# Substitutions in an antibody Fv against HPr

The target is the phosphocarrier protein HPr of the phosphotransferase system.

Target sequence: MVEQMVTIKNRAGIHARPAALLVQTASKFKSKIYIEKESDRINGKSIMGIITLGAGYDTNLKLIADGEDEQDALQALVHLFDSKFEED

Starting Fv, numbered sequentially along the heavy (H:) and light (L:) chains: VH: EVKLVESGEGLVKPGGSLKLSCAASGFTFSEALMSWVRQTPEKRLDWVAYILIPGGKKYYADTVKGRFTISRDNARNTLYLQMSSLKSEDTAMYYCTRVEVTVEGWYFDVWGTGTTVTVSS VL: DIVMTQSQKFMSTSVGDRVSVTCKASQNIYGFLAWYQQKSGQSPKVVIYSASNRYSGVPDRFTGSGSGTDFTLTISNVQSEDLAEYFCHQFYDDPWTFGGGTKLEIK

Predicted complex (target, then binder):
């Protein structure tokens, strides 16, 4: 199991497209993926889970990957946040 | 059978208030994203507000922000829209809608029958 | 706000014809667009979501195409029951905005 903190840096936050990108990326990996906001943990492969976090600009989240490809999964997910989901 | 039925229609003067209700049945209401959409007399459709589950996060169109409050009672399977400081441009048919959320896209998959709000002097 | 423009407010056609309703977004919305049909006296109903996916029960004569800023709803072999107003709607970013509508008339 690996984990890392990330920050939402795109101005619009986790709206329809970033949520779709997260699920699509997470679903490529066999590892279990969780996203945690404060004490709330959701399934990172669930579109409804991600949307219900209601996470906006400058929110800190914990990414958690647990499985045989956990390092690759974590890196791919961190990259989405670092690249601002290819948005401003 | 999935069903949404709005109520609370009314004729109010500018500056007045009105509360709309939407009774939901045929699906697990507490797990659904819900929204209000209105249609003006000119037939334009305007999204008004939506509310996340369980009900703490709410989003509004700029035209209604600060005047309208969306809320839900998950125990009673009911969506609400509290309207205040009403203006003539708020005159419309108000629809309760369910927001379907998929990786491919979002859309209003269920619409109610609508309830009429008229704001006139 | 993302402005959705349907430049044709009215279109007239005949049964059996092919008609295309256009919609233009003021900025890139990728494929986050839906099409709604509204018959007189009824609530709107979704026919296309994600730009090109037919909603369950929608006849295959309805097709959606486009991405980015330019979108089209095409109705092949138009039937009399297709008499309706058609609205495009973006779900890319709030406020979620609709096009002005295109009323399809059948001769």
């Amino acid at each position: 199991m690996v984990e890392q903190m990330v920050t939402i840096k795109n101005r619009a936050g986790i709206h329809a497209r970033p949520a779709a990108l997260l699920v699509q990326t997470a679903s490529k990996f066999k590892s279990k993926i969780y996203i945690e906001k404060e004490s709330d943990r959701i399934n990172g492969k669930s579109i409804m889970g991600i949307i219900t976090l209601g996470a906006g600009y400058d929110t800190n989240l914990k990414l958690i990957a647990d499985g045989e490809d956990e390092q690759d999964a974590l890196q791919a997910l961190v990259h989405l946040f670092d690249s601002k989901f290819e948005e401003d | 059978e999935v069903k949404l039925v709005e109520s609370g229609e009314g004729l109010v003067k500018p500056g007045g208030s009105l509360k709309l209700s939407c009774a939901a049945s045929g699906f697990t209401f507490s797990e659904a994203l819900m929204s209000w959409v209105r249609q003006t007399p000119e037939k334009r459709l305007d999204w008004v507000a939506y509310i996340l589950i369980p009900g703490g996060k709410k989003y509004y169109a700029d035209t209604v922000k600060g005047r309208f409050t969306i809320s839900r009672d998950n125990a009673r399977n009911t969506l609400y829209l509290q309207m205040s400081s009403l203006k003539s441009e708020d005159t419309a048919m108000y629809y309760c809608t369910r927001v379907e959320v998929t990786v491919e896209g979002w859309y209003f998959d269920v619409w109610g029958t609508g309830t009429t709000v008229t704001v006139s002097s | 706000d993302i402005v959705m423009t349907q430049s044709q407010k009215f279109m007239s056609t005949s049964v059996g014809d092919r008609v295309s309703v256009t919609c233009k977004a003021s900025q890139n919305i990728y494929g986050f667009l839906a099409w709604y049909q509204q018959k007189s006296g009824q609530s709107p109903k979704v026919v296309i979501y994600s730009a090109s996916n037919r909603y369950s029960g929608v006849p295959d004569r309805f097709t959606g195409s486009g991405s980015g800023t330019d979108f089209t709803l095409t109705i092949s072999n138009v039937q009399s029951e297709d008499l309706a107003e058609y609205f495009c709607h973006q779900f890319y970013d709030d406020p979620w905005t609709f096009g002005g509508g295109t009323k399809l008339e059948i001769k």

All structures and outcomes here are computed predictions, plausible but not verified by measurement.

## The CDR-H3 and CDR-L3 contacts

Where H:W106L is made, predicted affinity slips. H:Trp106 in CDR-H3 rests against the target's helical residues Ala16 and Ile51. The leucine candidate cannot be placed reliably on the target, but a smaller side chain probably covers less of this nonpolar patch. The starting design remains the running best.

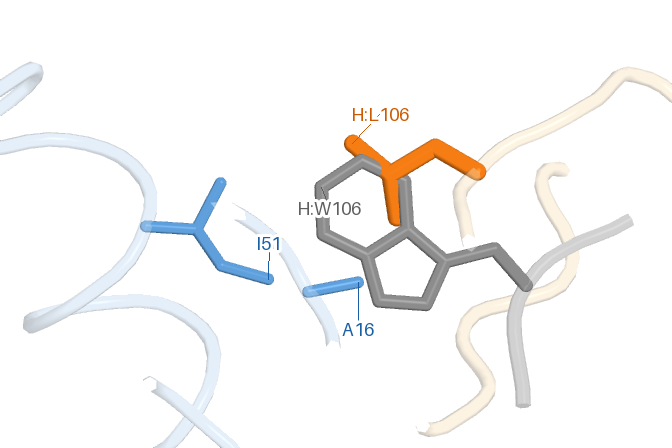
H:W106L beside Ala16 and Ile51, with the old side chain in gray, the new one in orange and target residues in blue. Here and below, any dashes link polar atoms that lie close in one sampled model; some don't hold up in repeat predictions, and the text doesn't count them.

Grafting H:V101H + L:Y92N onto the running best loosens its modelled grip. H:Val101 contacts target Ile47 and Met48. L:Tyr92 lies against target His15 and Arg17, with a backbone hydrogen bond to His15 and another hydrogen bond to Glu87. The new contacts are uncertain, and either polar replacement could be responsible.

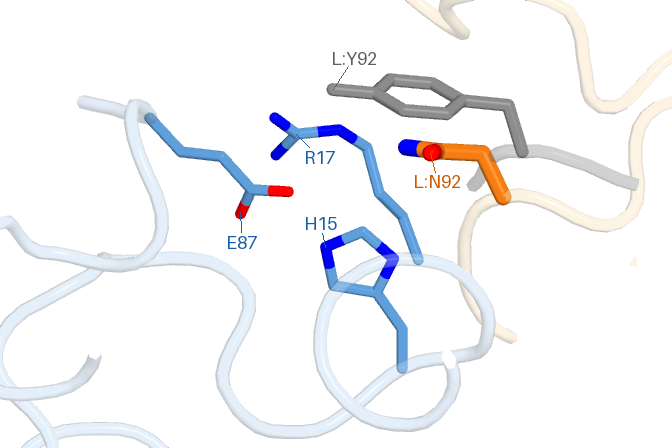
L:Y92N with target His15, Arg17 and Glu87.

L:Y92R alone is expected to weaken the complex. Arginine could in principle pair with target Glu87, but no dependable arrangement emerges. Losing the aromatic ring and bringing positive charge near target Arg17 are both plausible costs.

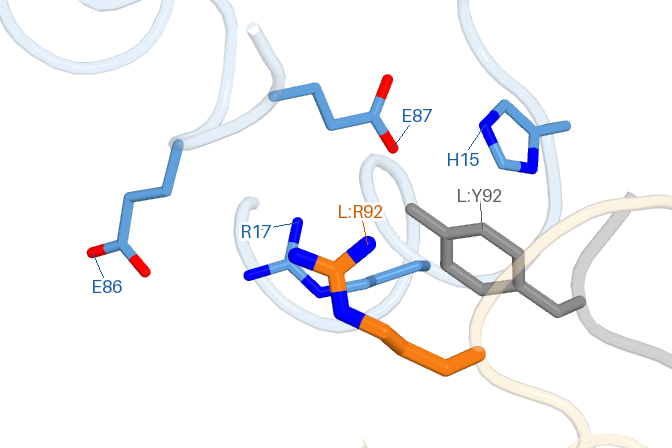
L:Y92R with target His15, Arg17, Glu86 and Glu87.

Following L:Y92I + L:D93H, the target is predicted to be bound less well than by the running best. Isoleucine keeps position 92 hydrophobic but lacks tyrosine's ring and hydroxyl, while L:Asp93 only grazes target Ala12 and His15. The candidate's geometry is unresolved, and the two effects cannot be separated.

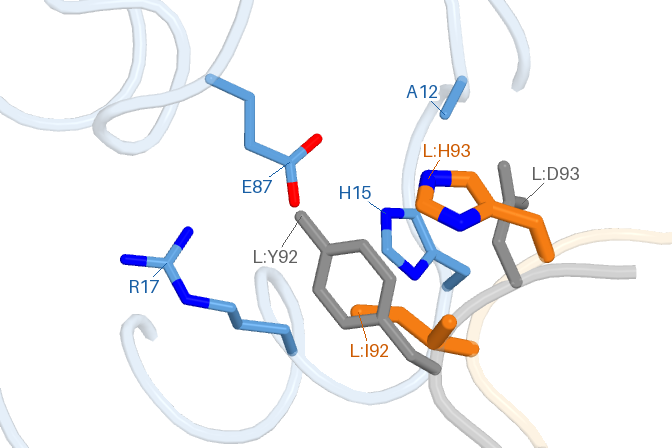
L:Y92I + L:D93H with target Ala12, His15, Arg17 and Glu87.

Computed binding with H:L33R + L:Y92D worsens. H:Leu33 in CDR-H1 lightly touches target Met48 and Ile51, so arginine would put a charge beside nonpolar surface. Aspartate would replace the tyrosine's hydrogen bond to target Glu87 with a like charge. Both explanations are inferences, since the candidate has no settled placement.

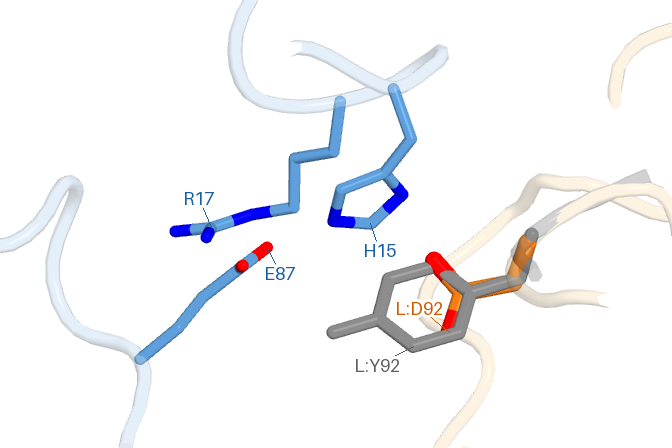
L:Y92D laid onto the earlier design's pose, with target His15, Arg17 and Glu87.

## The heavy chain along the target's helices and adjoining loop

One would expect the H:V103G variant to bind more weakly than the running best. H:Val103 in CDR-H3 nestles among target Ala20, Val23, Gln24 and Ile47, all in helices. No reliable complex is obtained with glycine, which presumably leaves this space empty and makes the loop more flexible.

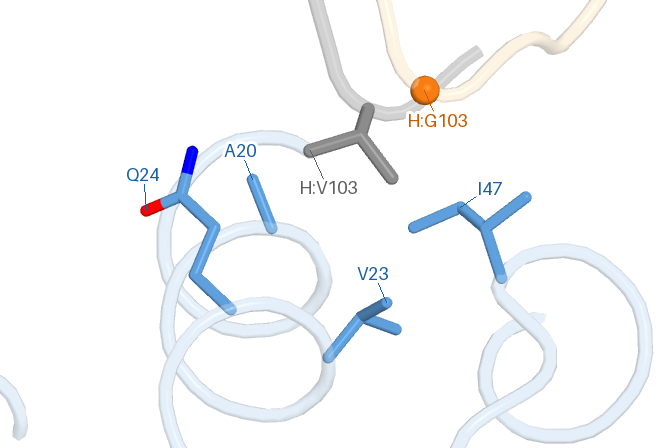
H:V103G laid onto the earlier design's pose, with target Ala20, Val23, Gln24 and Ile47.

Where H:Y59W is made, modelled affinity falls. H:Tyr59 in CDR-H2 makes only glancing contact with target Gly54, and the tryptophan's position is uncertain. The larger ring may be hard to accommodate, but the contacts do not explain the loss.

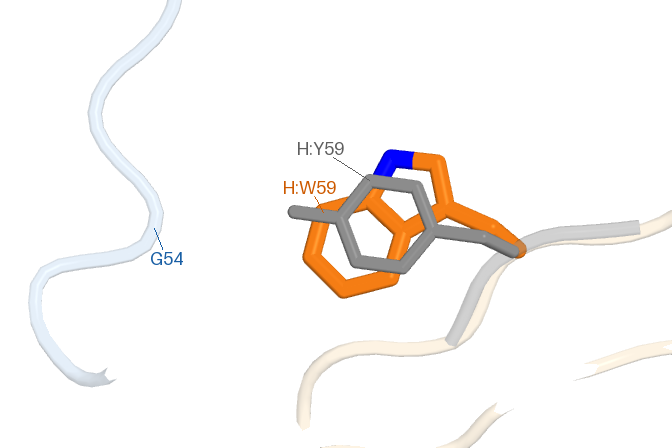
H:Y59W laid onto the earlier design's pose, with target Gly54.

## The loops around target Ala16 and Arg17

Adding L:F32H + L:Y92G to the running best is predicted to loosen its hold. L:Phe32 in CDR-L1 sits against target Ala16 and Arg17, next to the surface covered by L:Tyr92. One ring becomes smaller and more polar and the other disappears. The candidate has no clear binding mode, possibly because this shared aromatic cover is lost.

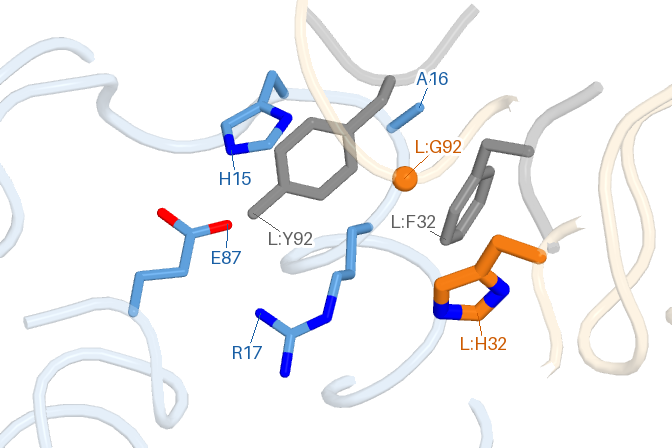
L:F32H + L:Y92G with target His15, Ala16, Arg17 and Glu87.

H:I53H + H:W106I is expected to weaken the complex. H:Ile53 in CDR-H2 contacts target Thr52, and histidine makes that position more polar. Isoleucine at 106, like leucine, offers target Ala16 and Ile51 less surface than tryptophan. Neither new residue can be located with confidence, and either may contribute.

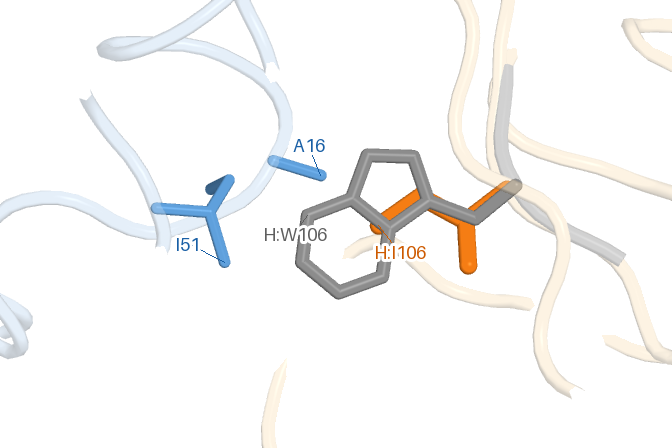
H:W106I laid onto the earlier design's pose, with target Ala16 and Ile51.

Following H:W106Y, the target is predicted to be held less well than by the running best. Tyrosine is aromatic, yet it yields no trustworthy fit against target Ala16 and Ile51. This suggests that the patch favors the size and shape of tryptophan's fused rings, and that aromatic character alone is insufficient.

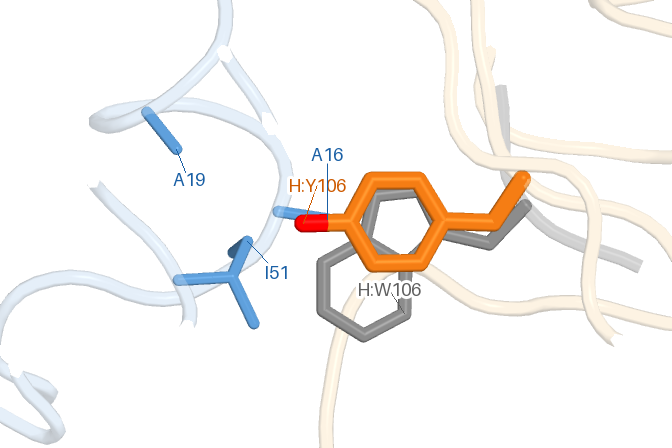
H:W106Y with target Ala16, Ala19 and Ile51.

Predicted binding with L:Y30E worsens. L:Tyr30 in CDR-L1 lies against target Arg17. Glutamate might seem a natural partner for arginine, but the modelled complex is too uncertain to support a salt bridge. A ring may suit the arginine's flat surface better, and nearby target Glu86 could repel an acid.

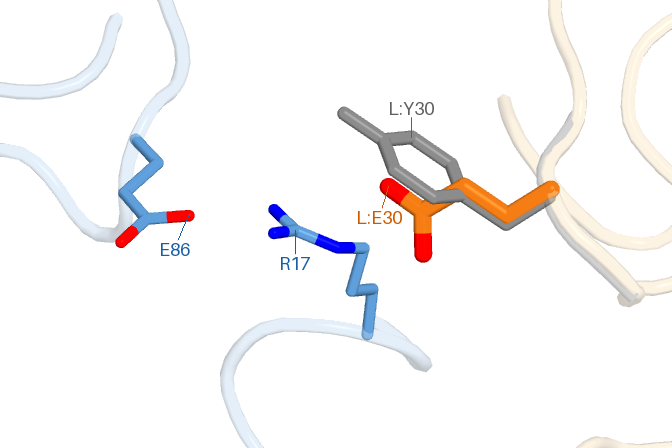
L:Y30E laid onto the earlier design's pose, with target Arg17 and Glu86.

One would expect the H:L33K + L:Y92N variant to bind less tightly than the running best. Lysine introduces charge where leucine brushes target Met48 and Ile51, while asparagine is probably too short to reproduce tyrosine's contacts with target His15, Arg17 and Glu87. The new contacts are undetermined, and neither substitution is tested alone.

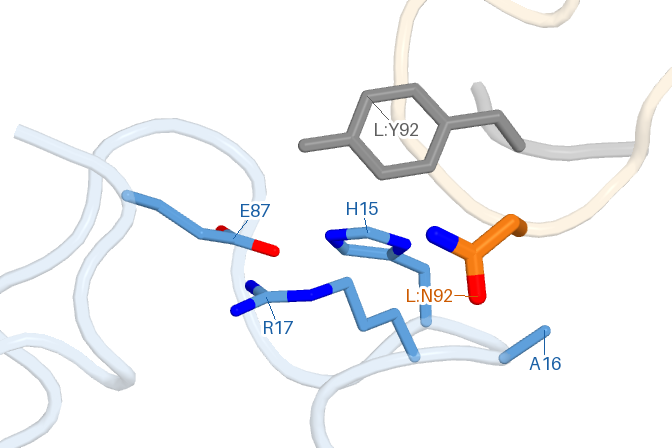
L:Y92N with target His15, Ala16, Arg17 and Glu87.

Where H:W106V + L:Y92E is made, computed affinity drops. Valine is much smaller than the tryptophan spanning target Ala16 and Ile51, and glutamate would bring negative charge toward target Glu87. The candidate finds no convincing orientation, consistent with disturbing aromatic contacts on both chains.

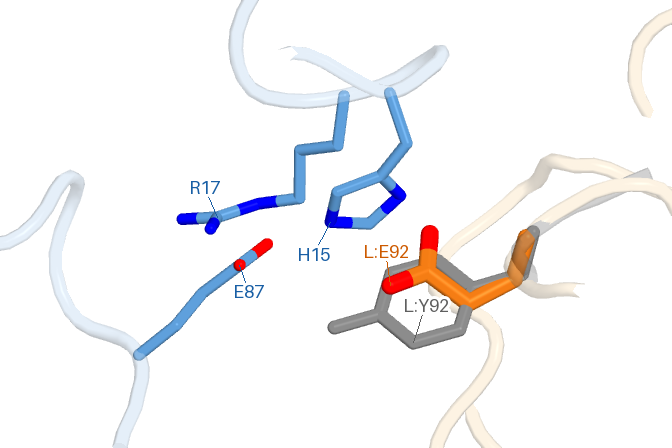
L:Y92E laid onto the earlier design's pose, with target His15, Arg17 and Glu87.

## CDR-H2, CDR-H3 and the edge of CDR-L3

Grafting H:K57G + H:W106M onto the running best loosens its predicted grip. H:Lys57 in CDR-H2 touches target Gly54 and lies near the like charge of target Lys37. Glycine removes that possible repulsion along with the whole side chain, while flexible methionine replaces the rigid tryptophan. With no secure placement, any benefit at 57 cannot be separated from a cost at 106.

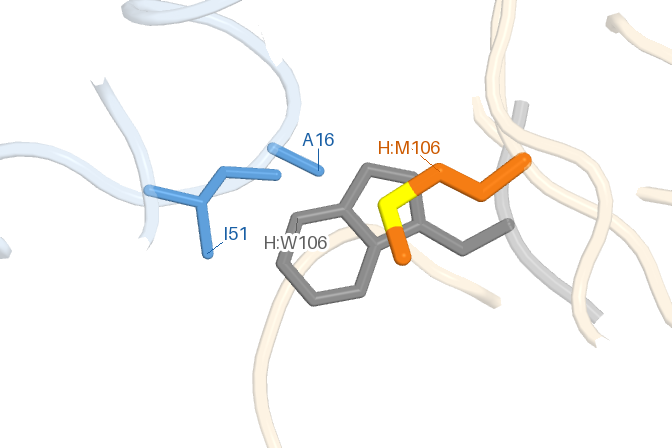
H:W106M with target Ala16 and Ile51.

L:D94N is expected to strengthen the complex, and this candidate becomes the running best. Neither aspartate nor asparagine at this CDR-L3 position keeps a steady contact with the target, so contacts do not explain the gain. Removing a negative charge at nearly constant size may favor the loop's conformation or its longer-range electrostatics.

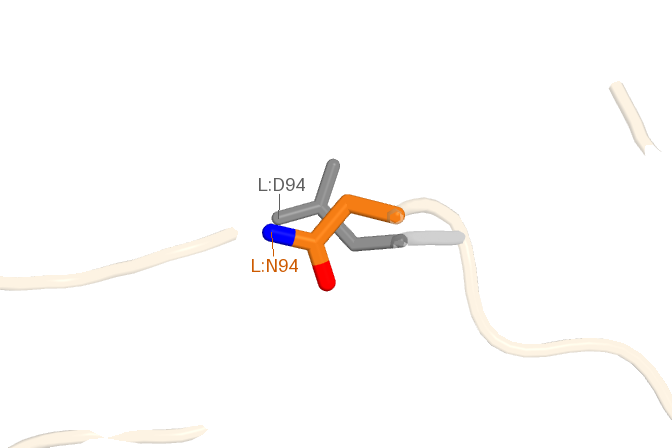
L:D94N, with no target residue close enough to be drawn.

Following H:L52V + L:P95L, the target is predicted to be bound better than by the running best. Both substitutions are carried forward with L:D94N. In CDR-H2, the shorter H:Val52 retains leucine's contact with target Ile51, while neither L:Pro95 nor L:Leu95 engages the target consistently. A snugger hydrophobic fit or a less constrained CDR-L3 backbone could contribute, but the contacts do not identify a cause.

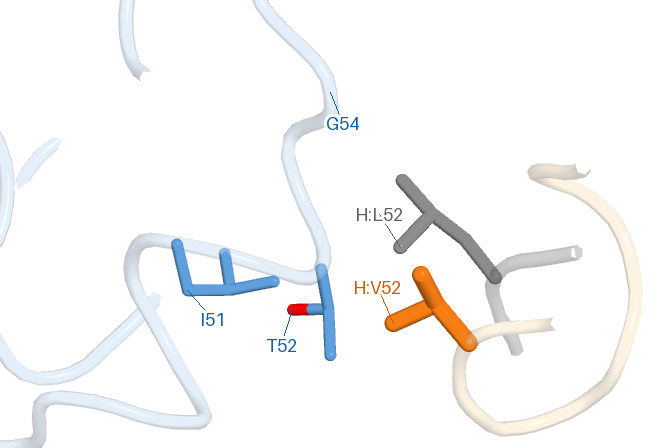
H:L52V with target Ile51, Thr52 and Gly54.

Modelled binding with H:K57T + H:V101W worsens sharply, and neither substitution is kept. In the running best, H:Lys57 meets target Gly54 and H:Val101 fits against target Ile47 and Met48. The candidate cannot be positioned reliably. Tryptophan may be too bulky for the valine's place against the helix, although a cost from threonine is not excluded.

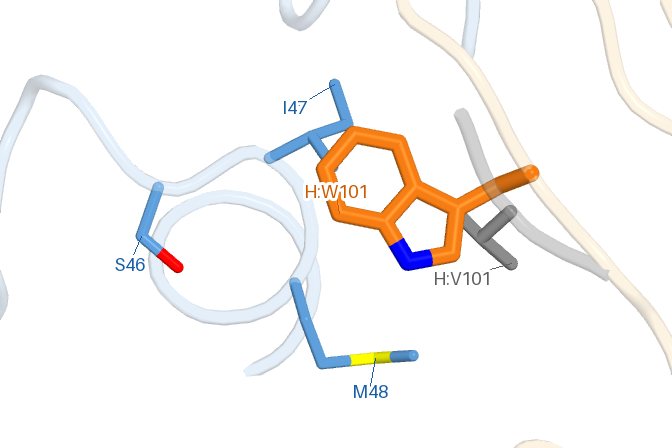
H:V101W laid onto the earlier design's pose, with target Ser46, Ile47 and Met48.

One would expect the H:K57L + L:D93S variant to bind more tightly than the running best, which it replaces. H:Leu57 preserves the contact with target Gly54 using an uncharged, nonpolar side chain. L:Ser93 gives up aspartate's faint contact with target His15 and removes another negative charge from CDR-L3. Either change, or both, may account for the gain.

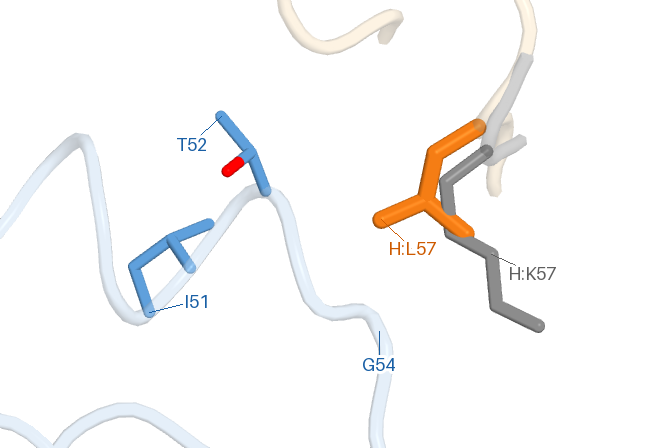
H:K57L with target Ile51, Thr52 and Gly54.

## The whole interface

The best design overall carries H:L52V + H:K57L + L:D93S + L:D94N + L:P95L. It is predicted to bind far better than the starting Fv, and its interface is modelled with confidence.

Final Fv: VH: EVKLVESGEGLVKPGGSLKLSCAASGFTFSEALMSWVRQTPEKRLDWVAYIVIPGGLKYYADTVKGRFTISRDNARNTLYLQMSSLKSEDTAMYYCTRVEVTVEGWYFDVWGTGTTVTVSS VL: DIVMTQSQKFMSTSVGDRVSVTCKASQNIYGFLAWYQQKSGQSPKVVIYSASNRYSGVPDRFTGSGSGTDFTLTISNVQSEDLAEYFCHQFYSNLWTFGGGTKLEIK

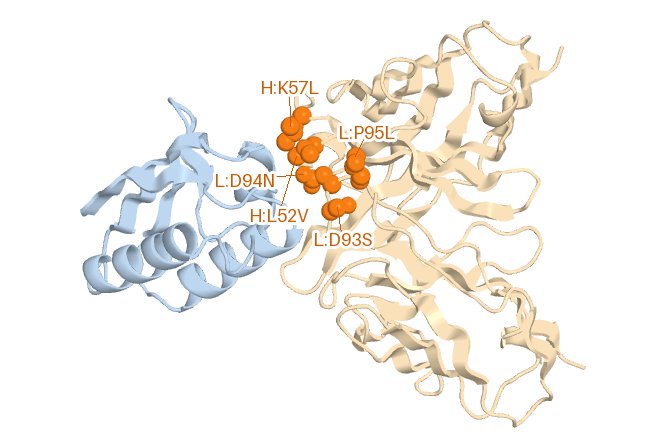
The final complex, with the target in pale blue, the binder in pale orange and the side chains that differ from the start as orange spheres.

Against HPr's helical surface, the predictions favor a hydrophobic heavy chain. They support tryptophan at H:106 over target Ala16 and Ile51, compact H:Val101 against Ile47 and Met48, and H:Val103 among Ala20, Val23, Gln24 and Ile47. Aliphatic CDR-H2 residues extend this surface: in the final design, H:Val52 meets target Ile51 and Thr52, H:Ile53 meets Met48 and Thr52, and H:Leu57 meets Gly54.

On the light chain, the predictions favor the aromatic rings of L:Tyr30, L:Phe32 and L:Tyr92 around target Arg17, with L:Tyr92 also hydrogen bonding to His15 and Glu87. Neutral residues appear preferable at L:93 and L:94, although only L:D94N is shown to help on its own.

The predictions argue against shrinking H:Trp106, stripping the side chain from H:Val103, or trading L:Tyr30 or L:Tyr92 for a charge, even an apparently complementary one. Paired substitutions suggest, less firmly, avoiding rings at H:101 and positive charge at H:33. The favored binder keeps its central aromatic and valine contacts and makes modest changes around them.